The target is the small subunit of 3-isopropylmalate dehydratase from Lachnospiraceae: MSQIFVFHSDVDTDQIIASQYLLLPNIEEMKGHTFESLDGSFAAKVQPGDIIVADENFGCGSSREQAPAVLKALGVKAVIAKSFARIFYRNAINIGLPVLVCKDIQAAASPEKTAELDLTEGAIVLDGETYHCTKLPEYMQQILNQGGLIASLNQD

The starting design is a 66-residue minibinder: MIKLVDADYDGKMYLIIKAGNEYQVSVEEDGKLIIFEAETEEEKEELNKIGDELIKKYAIKVDIIN

The site centres on the target's helical residues R86, Y89, R90, I93 and N94. Around them lie the target's P137, Y139, M140, I143 and L144, a largely nonpolar patch, and its loop residues E56, N57, S83 and F84. The binder meets this surface mainly with its strands. Below, target residues are identified as such, and all others belong to the binder.

Every structure and every effect on binding here comes from a computational prediction, not a measurement.

## Variant 1: positions 4, 28 and 31

What does L4→V/E28→I/G31→L do to the binder's affinity? It lowers predicted affinity sharply, so the starting design remains the baseline, the best design so far and the one the next variant is made from.

L4 lies against the target's R90, I93 and N94, E28 forms a salt bridge with target R86, and G31 sits in a loop grazing the site. The variant cannot be placed reliably. Reduced packing, the missing charge or a crowded loop could each be responsible.

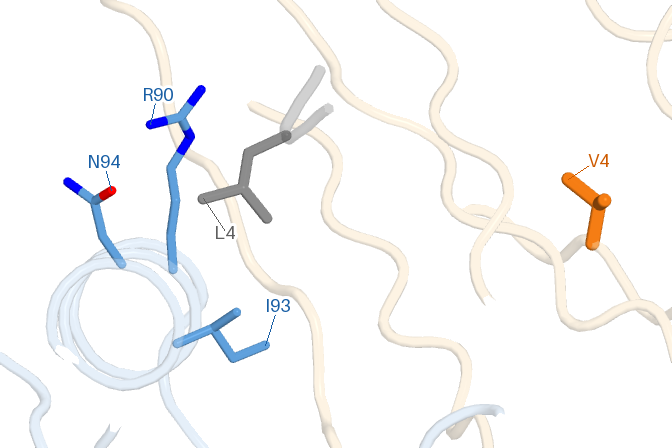
L4→V is overlaid on the baseline pose, with the old side chain gray, the new one orange and target R90, I93 and N94 blue. Each close-up shows one of several predicted models, with close polar atoms joined by dashes; the description keeps to bonds found in a majority of the models.

## Variant 2: position 17

Does I17→F strengthen binding? No, predicted binding gets much weaker.

I17, on the second strand, touches target M140. With phenylalanine no dependable complex emerges, which suggests that a rigid ring is too bulky for this space.

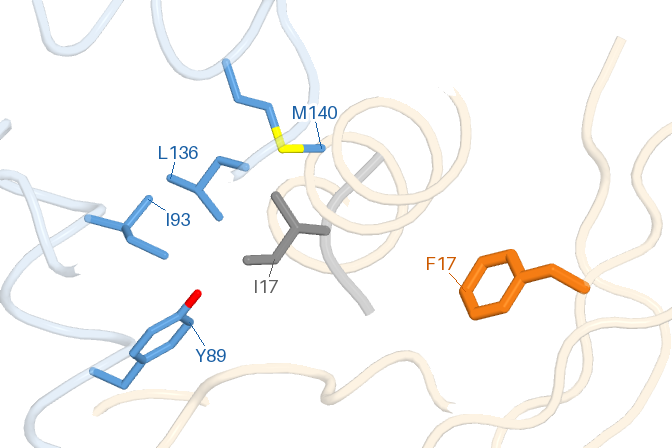
I17→F is overlaid on the baseline pose near target Y89, I93, L136 and M140.

## Variant 3: positions 22 and 32

Is binding lost with E22→F/K32→Q? No, a gain is predicted, and this becomes the baseline.

On the third strand, E22 hydrogen-bonds to the target's backbone but sits near the like charge of target E138. F22 removes that repulsion and rests on the target's nonpolar P137 and M140. On the fourth strand, Q32 trades a salt bridge with target E56 for a hydrogen bond to target S83 and contact with target N57.

Elsewhere, G31 gains a backbone hydrogen bond with target R86, while E28 loses its salt bridge to that arginine. Neither edit can take the credit alone.

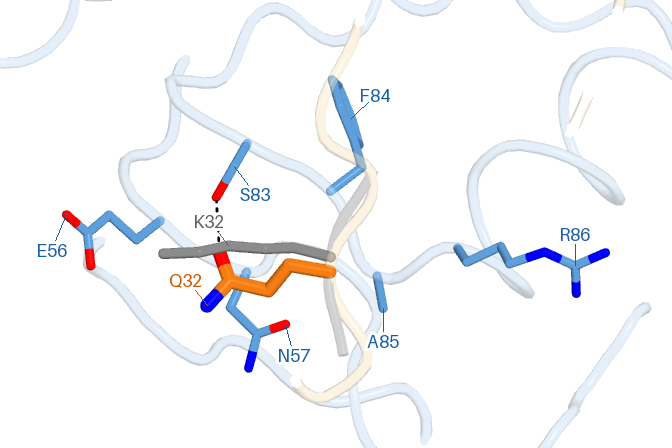
K32→Q is shown with target E56, N57, S83 and R86.

## Variant 4: positions 13, 32 and 33

Before M13→S/Q32→K/L33→V goes on the order sheet, does it hurt binding? Yes, predicted binding suffers badly.

M13 and L33 both lean on target R86, and L33 also meets target Y89. The variant has no trustworthy pose. Shortening both side chains may strip away that packing, though the return of K32 may also contribute.

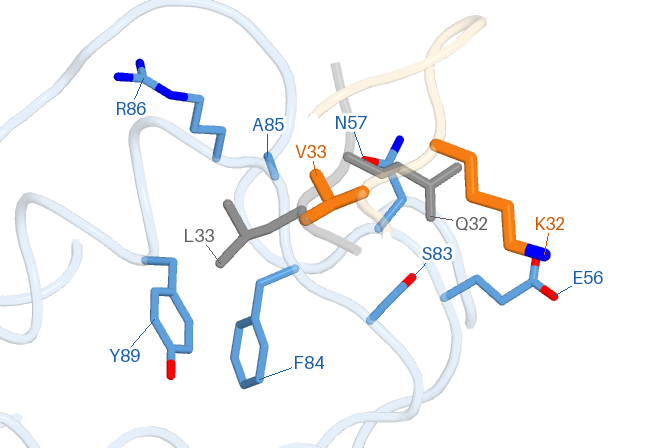
L33→V and Q32→K are overlaid on the baseline pose near target E56, S83, F84, R86 and Y89.

## Variant 5: position 26

Does S26→G undermine what the baseline does well? Yes, predicted binding falls steeply, and no reliable pose remains.

S26, on the third strand, has no lasting contact with the target, so contacts do not explain this. Glycine may loosen the strand in this particular sequence.

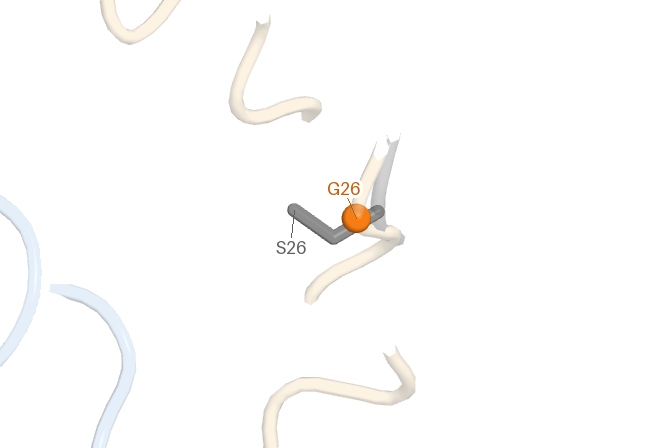
S26→G is overlaid on the baseline pose, with no target residue nearby.

## Variant 6: positions 24 and 31

Does Q24→I/G31→D reduce binding? Yes, modelled binding is greatly reduced.

Isoleucine cannot replace the hydrogen bond from Q24 to target Y89, although D31 keeps the backbone bond to target R86. The binder shifts, and I2 leaves the target's M140, I143 and L144. Either edit could drive the move.

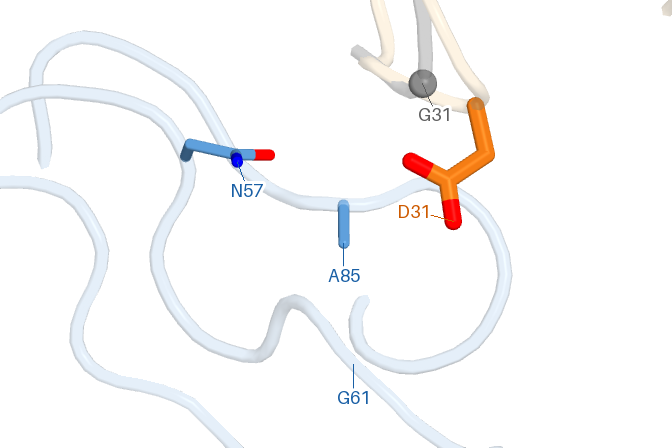
G31→D is shown near target N57, G61 and A85, with the old binder overlaid on the new pose.

## Variant 7: position 50

What does I50→L do to affinity? It raises predicted affinity, and L50 joins the baseline.

Neither side chain at this helix position makes steady contact with the target. The benefit may come from packing within the binder, but the interface offers no explanation.

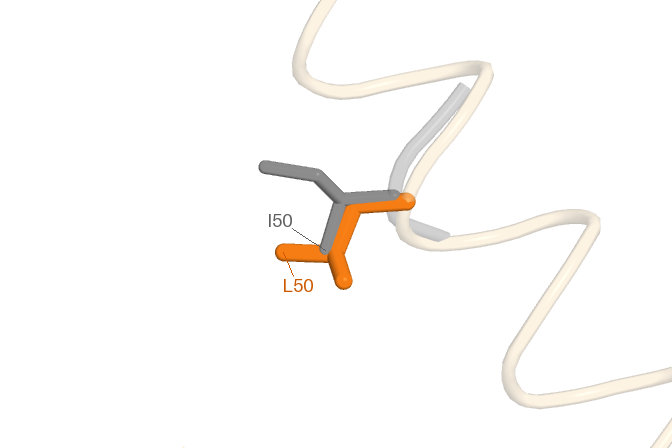
I50→L is shown with no target residue nearby.

## Variant 8: position 16

Does I16→V strengthen binding? Yes, it is predicted to, and V16 is carried forward.

Its strand neighbours L15 and I17 touch the target, but position 16 holds no steady contact before or after. Any effect is presumably indirect, perhaps through how the strand settles.

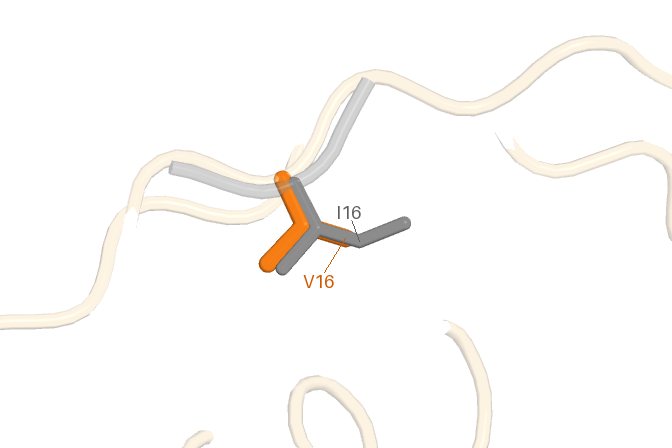
I16→V is shown with no target residue in range.

## Variant 9: positions 2, 4 and 64

Is binding lost with I2→M/L4→M/I64→V? Yes, predicted binding declines sharply.

On the first strand, M2 keeps target M140 and adds target Y139, but gives up the target's I143 and L144. M4 loses target N94, while position 64 stays out of contact. Flexible methionines may fit this surface less well than branched side chains, though no edit is isolated.

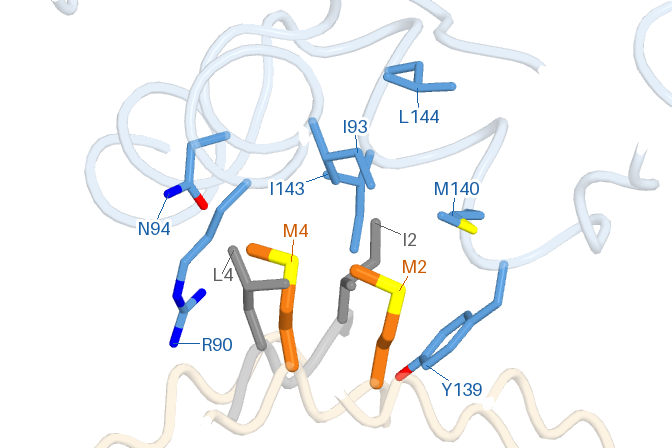
L4→M and I2→M are shown with target R90, I93, N94, M140, I143 and L144.

## Variant 10: positions 2, 28 and 63

Before I2→Q/E28→H/D63→Q is ordered, does it hurt binding? Yes, binding is expected to suffer severely.

The edits put a polar group where I2 meets the target's nonpolar patch, and remove acids beside the target's R86 and R90. Each is a plausible cost, but the modelled complex is too uncertain to show new contacts.

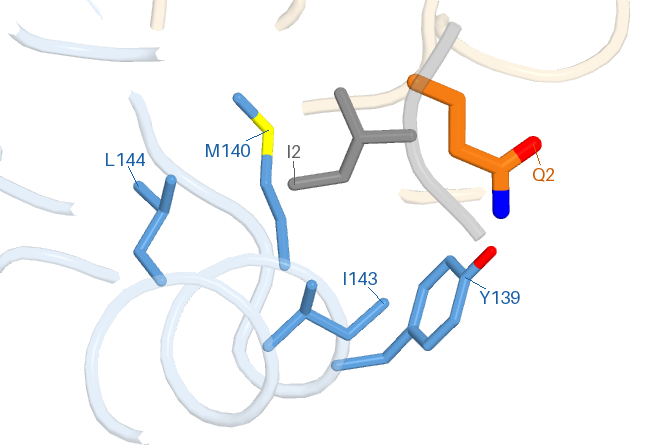
I2→Q is overlaid on the baseline pose near target Y139, M140, I143 and L144.

## Variant 11: positions 32 and 63

Does Q32→K/D63→T undermine the baseline? Yes, predicted binding weakens.

K32 regains the salt bridge with target E56 but lacks the hydrogen bond to target S83, and G31 loses its backbone bond to target R86. On the fifth strand, T63 replaces a salt bridge to target R90 with a hydrogen bond. The restored charge pair apparently fails to offset the combined losses.

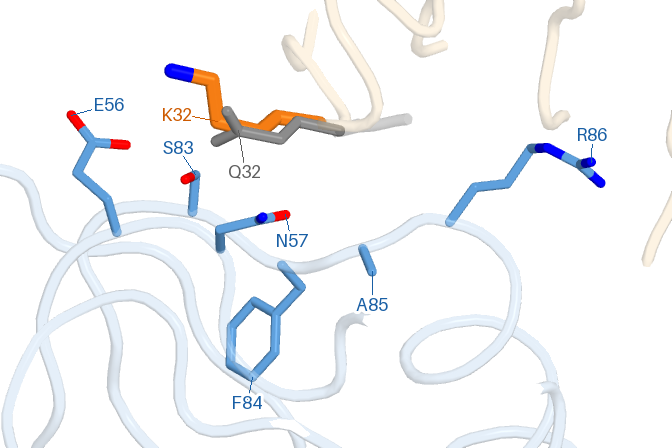
Q32→K is shown with target E56, N57, S83 and R86.

## Variant 12: position 8

Does D8→E reduce binding? No, predicted binding holds about level, and the baseline keeps D8.

This first-strand edit preserves the charge, and neither acid engages the target steadily, which fits the lack of effect.

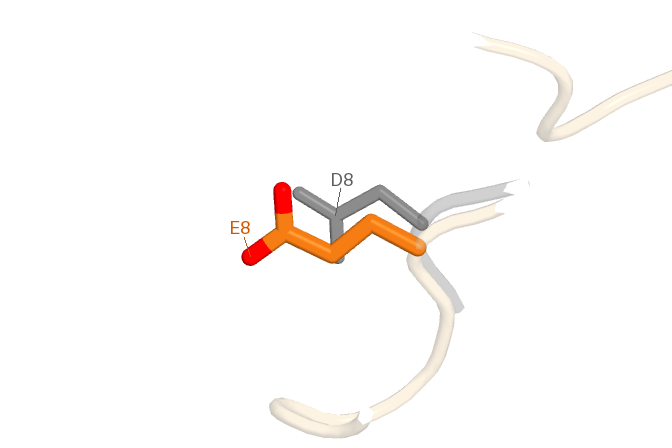
D8→E is shown with no target residue nearby.

## Variant 13: position 6

What does D6→N do to affinity? It lowers predicted affinity drastically.

D6, on the first strand, forms salt bridges with the target's R86 and R90. Asparagine is similar in size but neutral, and it leaves no convincing pose. The negative charge is therefore probably what matters.

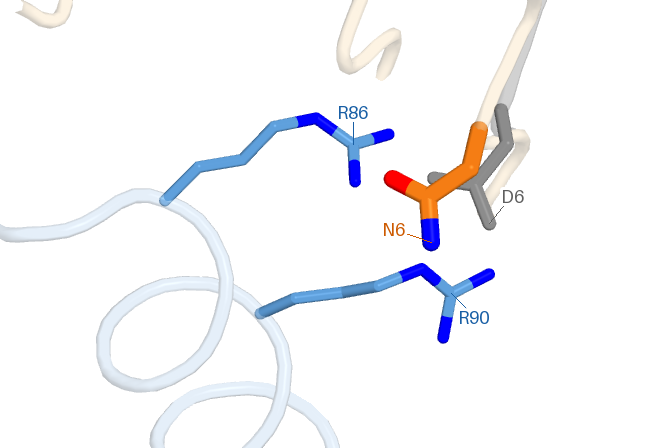
D6→N is overlaid on the baseline pose beside target R86 and R90.

## Variant 14: position 13

Does M13→Q strengthen binding? No, predicted binding stays about the same, and the baseline is unchanged.

On the second strand, M13 rests against target R86, whereas Q13 makes a backbone hydrogen bond with it. One contact seems to compensate for the other.

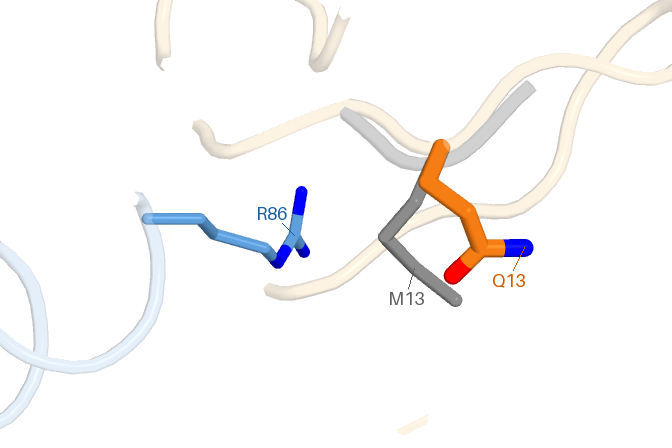
M13→Q is shown beside target R86.

## Variant 15: position 32

Is binding lost with Q32→V? Yes, computed binding drops a long way.

Short, nonpolar valine keeps neither the hydrogen bond to target S83 nor the contact with target N57. M1, K61 and I65 also lose contacts, so Q32 may help seat the whole binder.

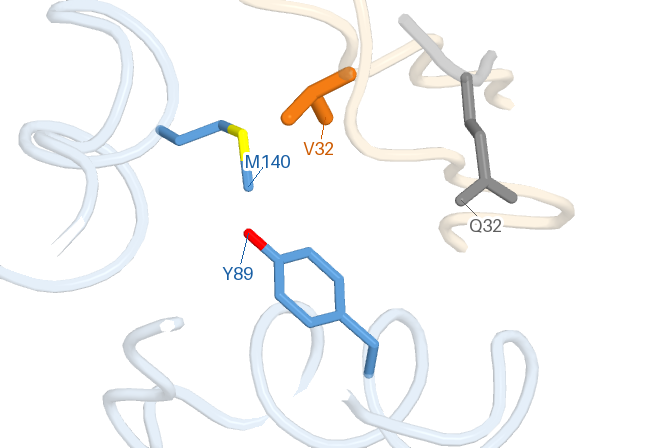
Q32→V is shown with target Y89 and M140, with the old binder overlaid on the new pose.

## Variant 16: position 22

Before F22→V goes on the order sheet, does it hurt binding? Yes, predicted binding suffers heavily.

V22 still touches target P137, but meets target Y139 in place of target M140. I17 also loses target I93. Being nonpolar seems insufficient here without the reach of the ring.

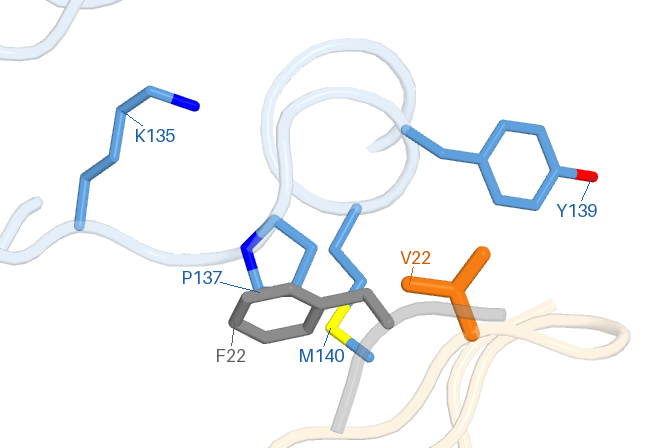
F22→V is shown with target K135, P137, Y139 and M140.

## Variant 17: positions 32 and 63

Does Q32→R/D63→L undermine what the baseline does well? Yes, predicted binding is far weaker.

A long, positive side chain replaces the amide bonded to target S83, and leucine can offer target R90 neither charge nor a side-chain hydrogen bond. Both may matter, but no credible pose is available to check.

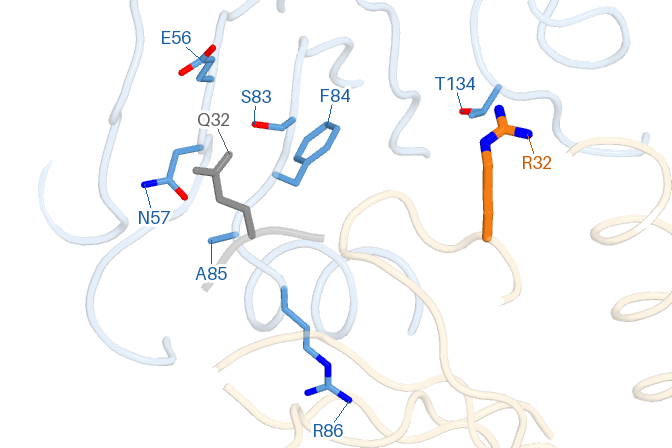
Q32→R is overlaid on the baseline pose near target E56, N57, S83 and R86.

## Variant 18: position 22

Does F22→D reduce binding? Yes, it reduces predicted binding greatly.

The ring's packing against the target's P137 and M140 disappears, and D22 only brushes the target's E138 and Y139. Lost nonpolar contact is the likely cost, perhaps worsened by bringing two acids together.

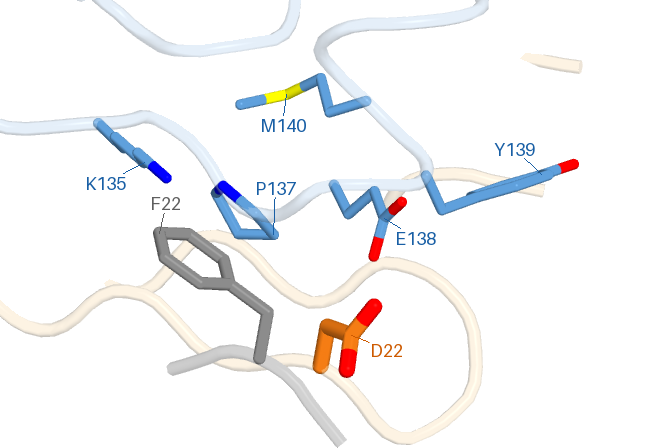
F22→D is shown with target P137, E138, Y139 and M140.

## Variant 19: positions 13, 26 and 63

What does M13→Q/S26→G/D63→T do to affinity? It raises predicted affinity, and all three edits enter the baseline.

Q13 lies against target R86 as M13 does, G26 stays out of contact, and T63 hydrogen-bonds to target R90 in place of a salt bridge. I17 and Q24 gain packing against target Y89, which may outweigh contacts lost by L4 and I35.

In earlier predictions, M13→Q alone is neutral, S26→G alone is very harmful on an older baseline, and D63→T belongs to a losing pair. Their effects appear to depend on the surrounding sequence.

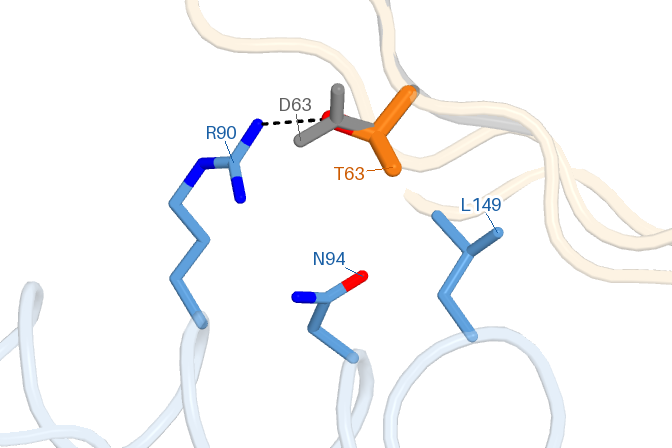
D63→T is shown with target R90, N94 and L149.

## What this target wants

Variant 19 is the best overall, with far better predicted binding than the start: MIKLVDADYDGKQYLVIKAGNFYQVGVEEDGQLIIFEAETEEEKEELNKLGDELIKKYAIKVTIIN

It carries M13→Q/I16→V/E22→F/S26→G/K32→Q/I50→L/D63→T.

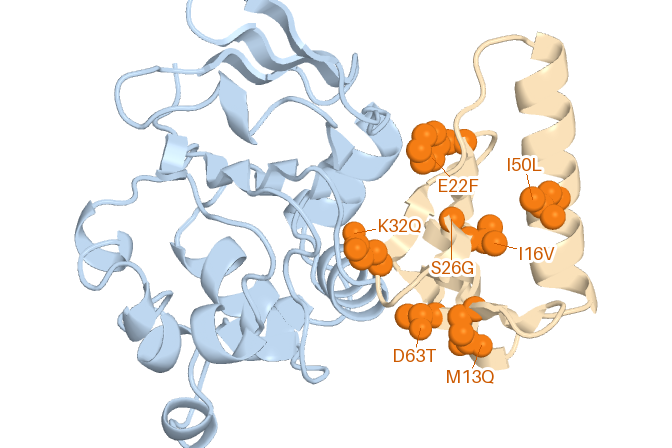
The final complex has the target pale blue and the binder pale orange, with side chains that differ from the start as orange spheres.

At the target's R86 and R90, the predictions favor an acid at binder position 6 that pairs with both arginines. E28, Q13 and T63 support it, and position 63 need not be charged in the final sequence.

Across the target's Y89, I93 and nonpolar patch, they favor branched hydrophobic residues at I2, L4, L15 and I17, plus an aromatic ring at 22. Neutral amides at Q24 and Q32 supply hydrogen bonds to the target's Y89 and S83, while G31 and L33 bond to the target's backbone.

The predictions argue against neutralizing D6, putting a ring at 17, a small or acidic residue at 22, or valine at 32. Positive charge at 32 and replacements of I2, L4 or Q24 also fare poorly, though these appear only alongside other edits. Positions outside the interface, such as 16, 26 and 50, can shift predicted binding too, and are best judged in the sequence that will carry them.